# Nanobody edits against UPF0434 protein DCL12_06650

The target was the bacterial UPF0434 protein DCL12_06650: MSLAPALKALLVCPLCKGEVDIREVDREIWCRADGLAFPIRDDIPVMLADEARTLTTDERLDRP

The starting nanobody, numbered sequentially along its chain, was: QWQLVESGGGLVQAGGSLRLSCTASGRTDSDYLNGWYRQTAGNEREWVAFITPGGVIEYADSVKGRFTISRDNAKNTVYLQMNSLKPEDTAVYYCARIYIRKGTGEIDAYWGQGTPVTVSS

Predicted complex (target, then binder):
């Protein structure tokens, strides 16, 4: 399952307003700058810091 | 208060067609993304089709070429024409209005009550 492209185009980090990385396989939307992973529920991004997982160091650094 | 009311669901044989309607009452603001979602038992809702305020239309891969979303602003109604229906299309269909809050970027989704669609083989 994937998000509609029009919805993806509107996403920014709610803290820094920066670009986000959409992780469709993980069902998450990452802000590497703030170290946050926002969940996707019912194909709706939940862009709330209180709902976010903290990214690991490897995830923040995009390490393979 | 916003209310979204879906209609047009029902039982249809594979290969058949249905037209769903979603009428909004109350506020008529045009700054929402209008979408159709569907849900099977035990699963989260999944995106099916979108139409933006500017008229850009998008479909999930599973329905491209078979479903058509359209909008009648005068009636405050969004439609989903579903053709060449398959048993896999069986679900409860929800219309949604999706709003992105300026300043925060929070996403608010407003859902209808859902209209069941059953496609028999």

All structures and changes in binding were computed predictions, not measurements.

## CDR2 and CDR3 around the target's N-terminal helix

Following E58I and T104A, the predicted complex was much less stable than the starting one. Binder Glu58 in CDR2 had rested against target Pro5 and Ala6, hydrogen-bonding to the Ala6 backbone, while Thr104 in CDR3 had grazed target Pro14 and Lys17. Isoleucine cannot make that side-chain bond, but the mutant could not be placed reliably, leaving the cause uncertain.

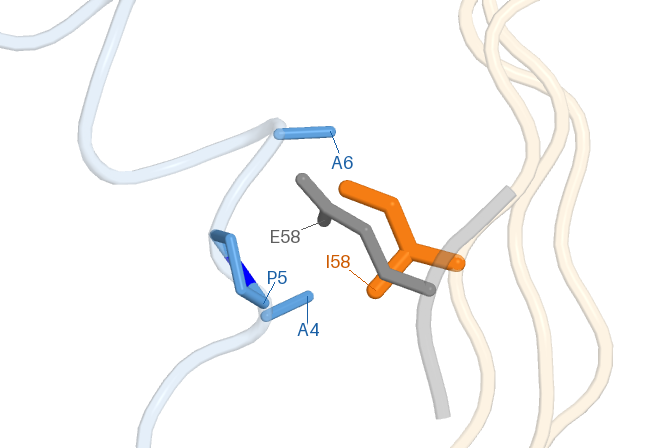
E58I near target Ala4, Pro5 and Ala6, with the old side chain gray, the new one orange and target residues blue. The close-ups each come from a single predicted structure, whose polar contacts are dashed; the text follows the consensus of the predictions, so the two can differ.

Where T104K and G105V were made, predicted affinity slipped. Binder Thr104 and Gly105 had made only marginal contacts, the latter with target Met47. The mutant's position was unresolved, but lysine may have repelled target Lys17, or valine may have restricted the loop's shape.

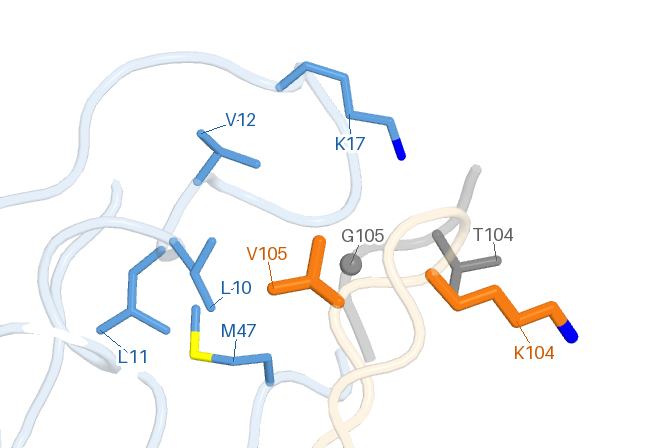
G105V and T104K near target Val12, Lys17 and Met47.

For the F50I and I107R mutant, predicted affinity fell relative to the running best, still the starting design. Binder Phe50 had contacted target Ala4 and Leu7, and binder Ile107 had met target Pro45 and Met47. No dependable arrangement emerged, though a charged arginine plausibly suited those nonpolar neighbors poorly.

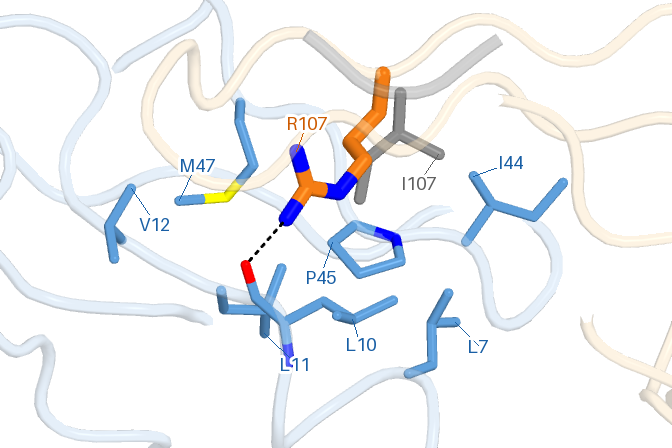
I107R near target Leu7, Leu10, Pro45 and Met47.

The T104D and I107Q mutant was predicted to bind far less tightly than the running best. Its contacts could not be assigned. A polar side chain again replaced the binder's isoleucine beside target Pro45 and Met47, although the new charge at position 104 could also have contributed.

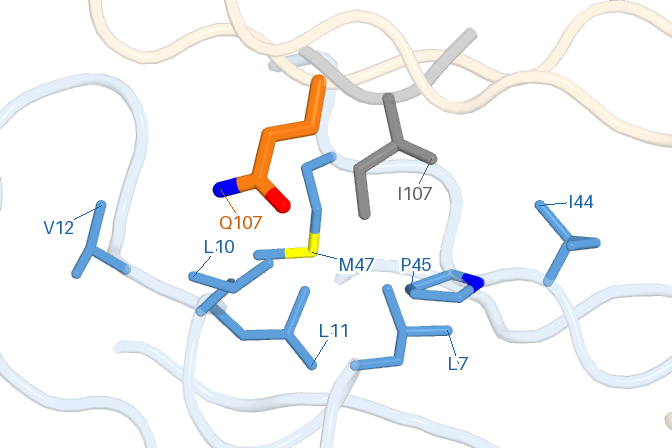
I107Q near target Leu7, Ile44, Pro45 and Met47.

Following E58N and I98F, the modelled complex was less stable. Binder Ile98 had leaned on target Ile44. Phenylalanine might have crowded that contact, or the shorter asparagine might have missed the target's Ala6 backbone, but the structure was too uncertain to tell.

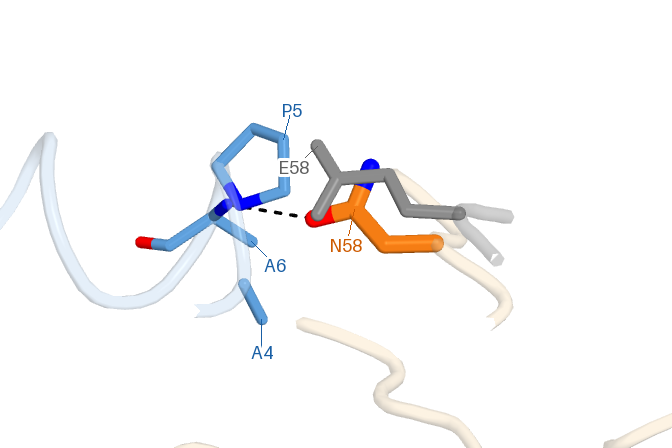
E58N beside target Ala4, Pro5 and Ala6.

Where E106Q, I107F and A109P were made, predicted affinity climbed, and this mutant became the running best. Whereas binder Ile107 had reached target Pro45 and Met47, Phe107 lay against Leu7, Leu10, Leu11, Ile44 and Pro45. Binder Gln106 kept the contact with target Leu48 and added a hydrogen bond to the Met47 backbone, while Pro109, like the alanine it replaced, met target Ile44.

In the framework, Trp47 gained target Pro5 and Tyr37 lost target Asp43. Fuller coverage of the hydrophobic patch by the phenyl ring was a likely contributor, although the edits were not separated.

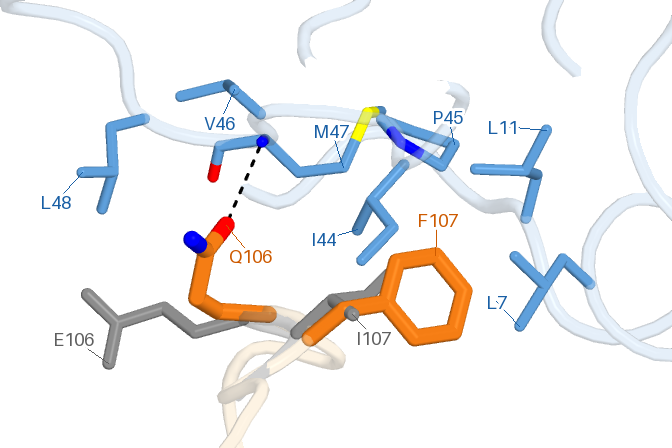
I107F and E106Q among target Leu7, Leu11, Pro45, Met47 and Leu48.

For the F50I and E58F mutant, predicted affinity rose, and both edits were carried forward. Binder Ile50 only brushed target Ala4 and Ala6, giving up the Leu7 contact. Binder Phe58 lost glutamate's hydrogen bond but stayed against target Pro5 and Ala6, and framework Trp47 gained a hydrogen bond to the target's Ser2 backbone. Aromatic rings often pair well with proline, which may have outweighed the losses.

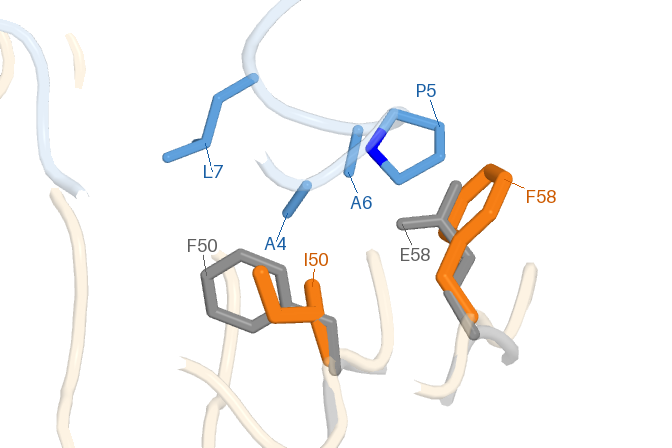
E58F and F50I beside target Ala4, Pro5, Ala6 and Leu7.

The I50F, F58E and T104V mutant was expected to bind much less tightly than the running best. The reversions restored their earlier contacts, including the bond to target Ala6. Binder Val104 skimmed only target Pro14, and binder Phe107 lost target Ile44. This was consistent with a preference for Ile50 with Phe58, though the valine may have shared responsibility.

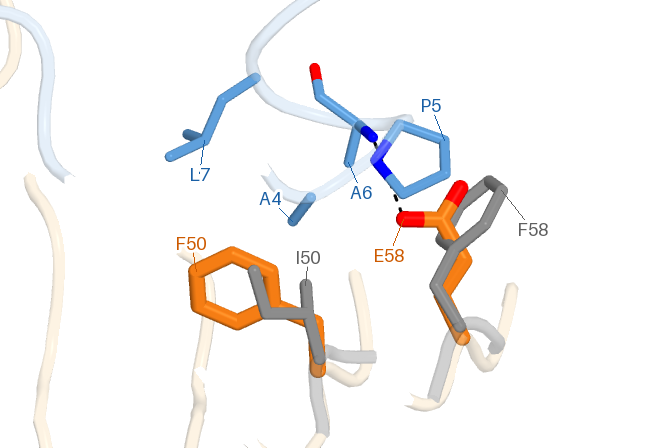
F58E and I50F beside target Ala4, Pro5, Ala6 and Leu7.

## CDR3 at the hydrophobic patch

Following F58L and F107I, the computed complex was far less stable. Binder Leu58 still met target Pro5 and Ala6, but binder Ile107 retained only Pro45 of the ring's partners. The hydrogen bonds to target Ser2 and Met47 disappeared, although binder Ile50 settled against target Ala4. The smaller aliphatic side chains probably covered too little surface.

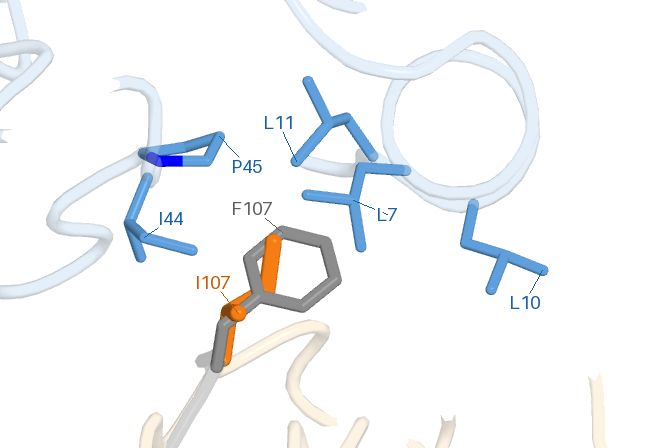
F107I among target Leu7, Leu10, Leu11, Ile44 and Pro45.

Where Q106H and F107Q were made, modelled affinity slipped. Binder His106 preserved glutamine's contacts and added target Val46. Binder Gln107 hydrogen-bonded to the target's Leu7 backbone and stayed against Leu7 and Pro45, but lost Leu10, Leu11 and Ile44. The new bond apparently did not repay the lost nonpolar contact.

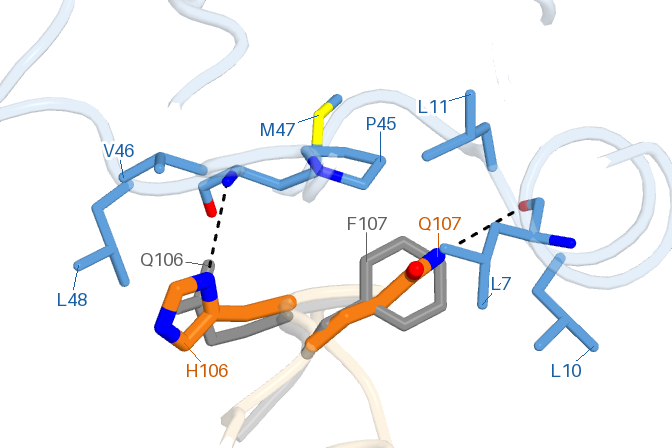
F107Q and Q106H near target Leu7, Pro45, Val46 and Met47.

For the G105I, Q106Y and P109F mutant, predicted affinity fell sharply. Binder Gly105 had lain at the edge of target Val12 and Met47, while binder Gln106 had bonded to the Met47 backbone and binder Pro109 had met target Ile44. The larger side chains may have overcrowded the loop, but no trustworthy placement was available to show it.

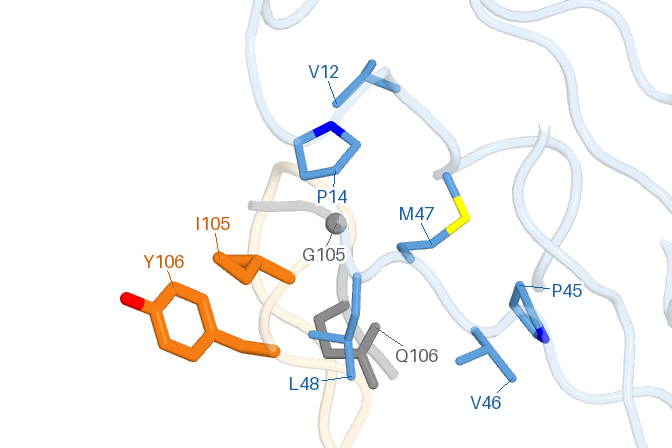
G105I and Q106Y near target Val12, Pro14, Met47 and Leu48.

## The rim and core of the interface

The T52D and Y99R mutant was predicted to bind more tightly than the running best, and replaced it. Binder Asp52, like threonine, only grazed target Ala6, and neither residue at position 99 made a lasting target contact. Binder Gln106 lost its bond to target Met47, and binder Phe107 lost target Ile44. The contacts did not explain the gain.

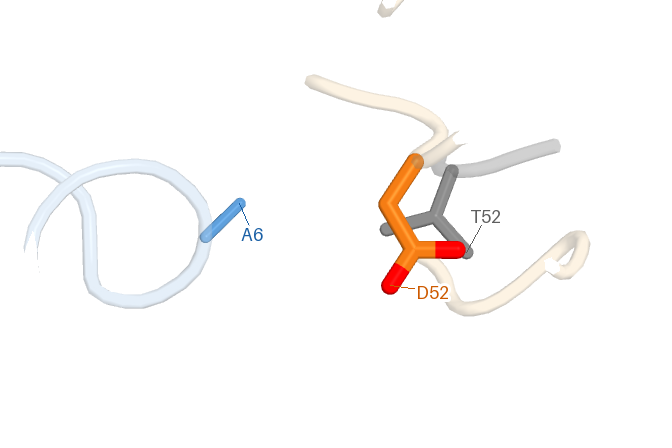
T52D beside target Ala6.

Following F58V, T104S and F107H, the predicted complex was much less stable. The edits removed both the phenyl ring against target Pro5 and the one against the target's leucines, besides changing a marginal threonine. The new contacts were unresolved, but a small valine and a polar histidine were plausibly poor substitutes.

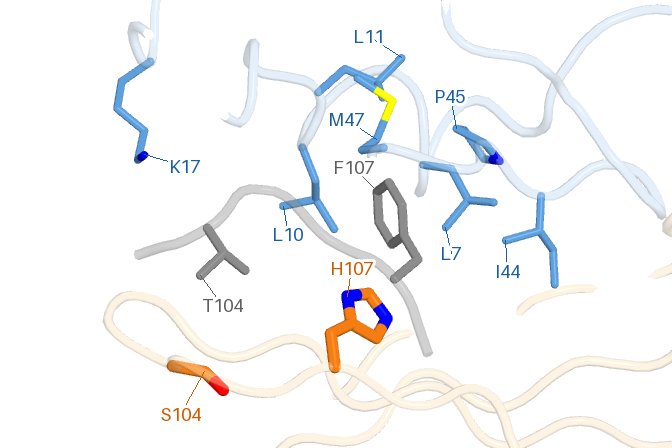
F107H and T104S, laid onto the earlier design's pose, near target Leu7, Leu10, Lys17 and Pro45.

Where G103Y and F107Y were made, computed affinity slipped. Binder Tyr103 kept glycine's backbone hydrogen bond to target Lys17. Binder Tyr107 bonded to the target's Leu7 backbone and gained Ile44, but lost Leu10 and Met47. Burying its hydroxyl may have been costly, as may the loss of a flexible glycine.

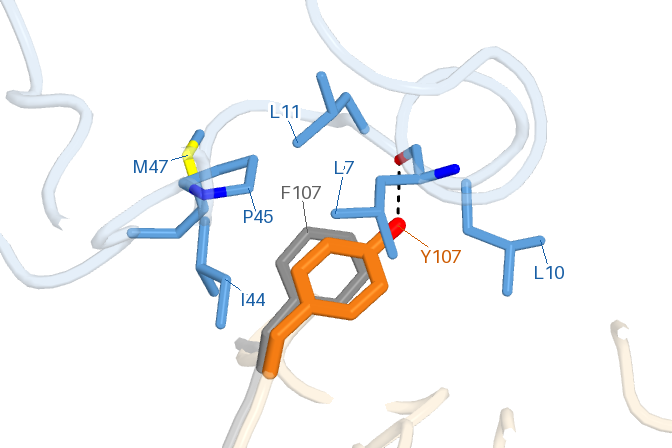
F107Y among target Leu7, Leu10, Leu11, Ile44 and Met47.

For the I50L and I98L mutant, predicted affinity stayed about level, and the edits were not kept. Binder Leu50 remained peripheral, while Leu98 added target Leu7 to the existing Ile44 contact. Binder Gln106 regained its bond to target Met47, but binder Phe107 lost target Leu11, so the changes may have cancelled.

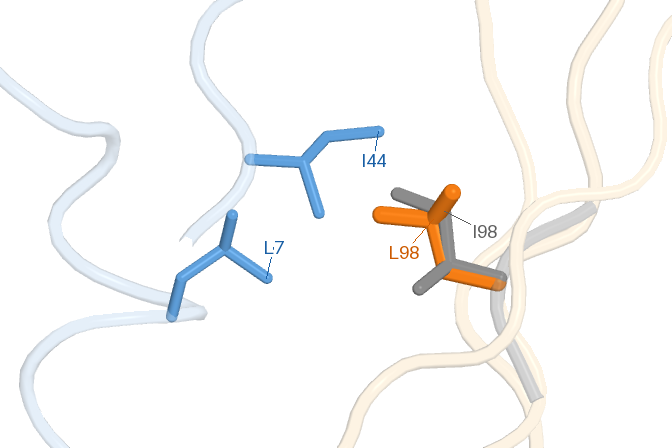
I98L beside target Leu7 and Ile44.

The L33W, D52M and Q106L mutant was expected to bind far less tightly than the running best. Leu33 in CDR1 had contacted target Leu7, with binder Asp52 near target Ala6 and binder Gln106 against target Met47 and Leu48. Tryptophan may have been too bulky beside the helix, but without a reliable structure no edit could be singled out.

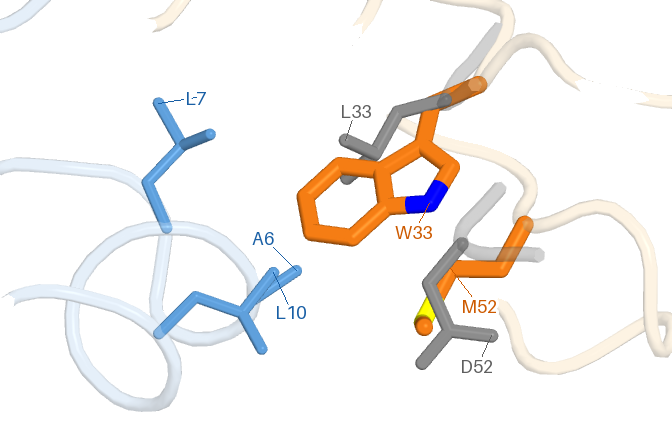
L33W and D52M near target Ala6, Leu7 and Leu10.

## The whole interface

The overall best design carried F50I, T52D, E58F, Y99R, E106Q, I107F and A109P. It was predicted to bind far better than the start, and its interface was modelled with moderate confidence.

Its sequence was: QWQLVESGGGLVQAGGSLRLSCTASGRTDSDYLNGWYRQTAGNEREWVAIIDPGGVIFYADSVKGRFTISRDNAKNTVYLQMNSLKPEDTAVYYCARIRIRKGTGQFDPYWGQGTPVTVSS

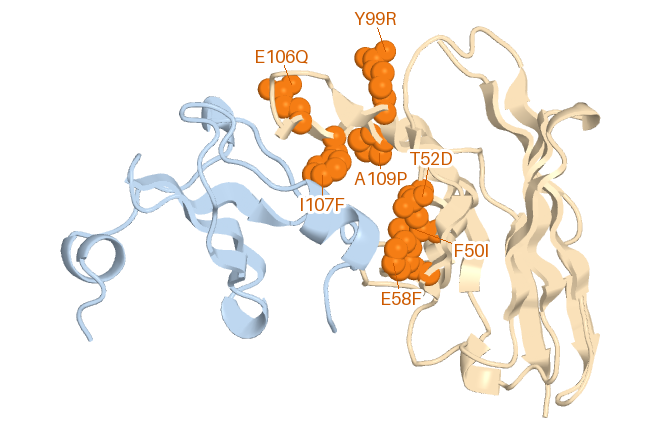
The final complex, with the target pale blue, the binder pale orange and side chains differing from the start as orange spheres.

The predictions favored phenylalanine at binder position 107, against target Leu7, Leu10, Leu11, Pro45 and Met47, and at position 58, against target Pro5 and Ala6. Alongside these, Gln106 lay against target Met47 and Leu48, and Pro109 against target Ile44, while positions 50 and 98 accepted isoleucine or leucine. Among unedited binder residues, Glu44 and Arg45 hydrogen-bonded to target Asp42, with the arginine also forming a salt bridge. The framework aromatics Tyr37, Trp47 and Trp111 lined target Asp42 to Ile44.

The predictions disfavored mutants with smaller, polar or charged residues at binder position 107, nonaromatic residues at 58, or added bulk at 33, 103 or 105. Because every mutant combined edits, these preferences remained inferences.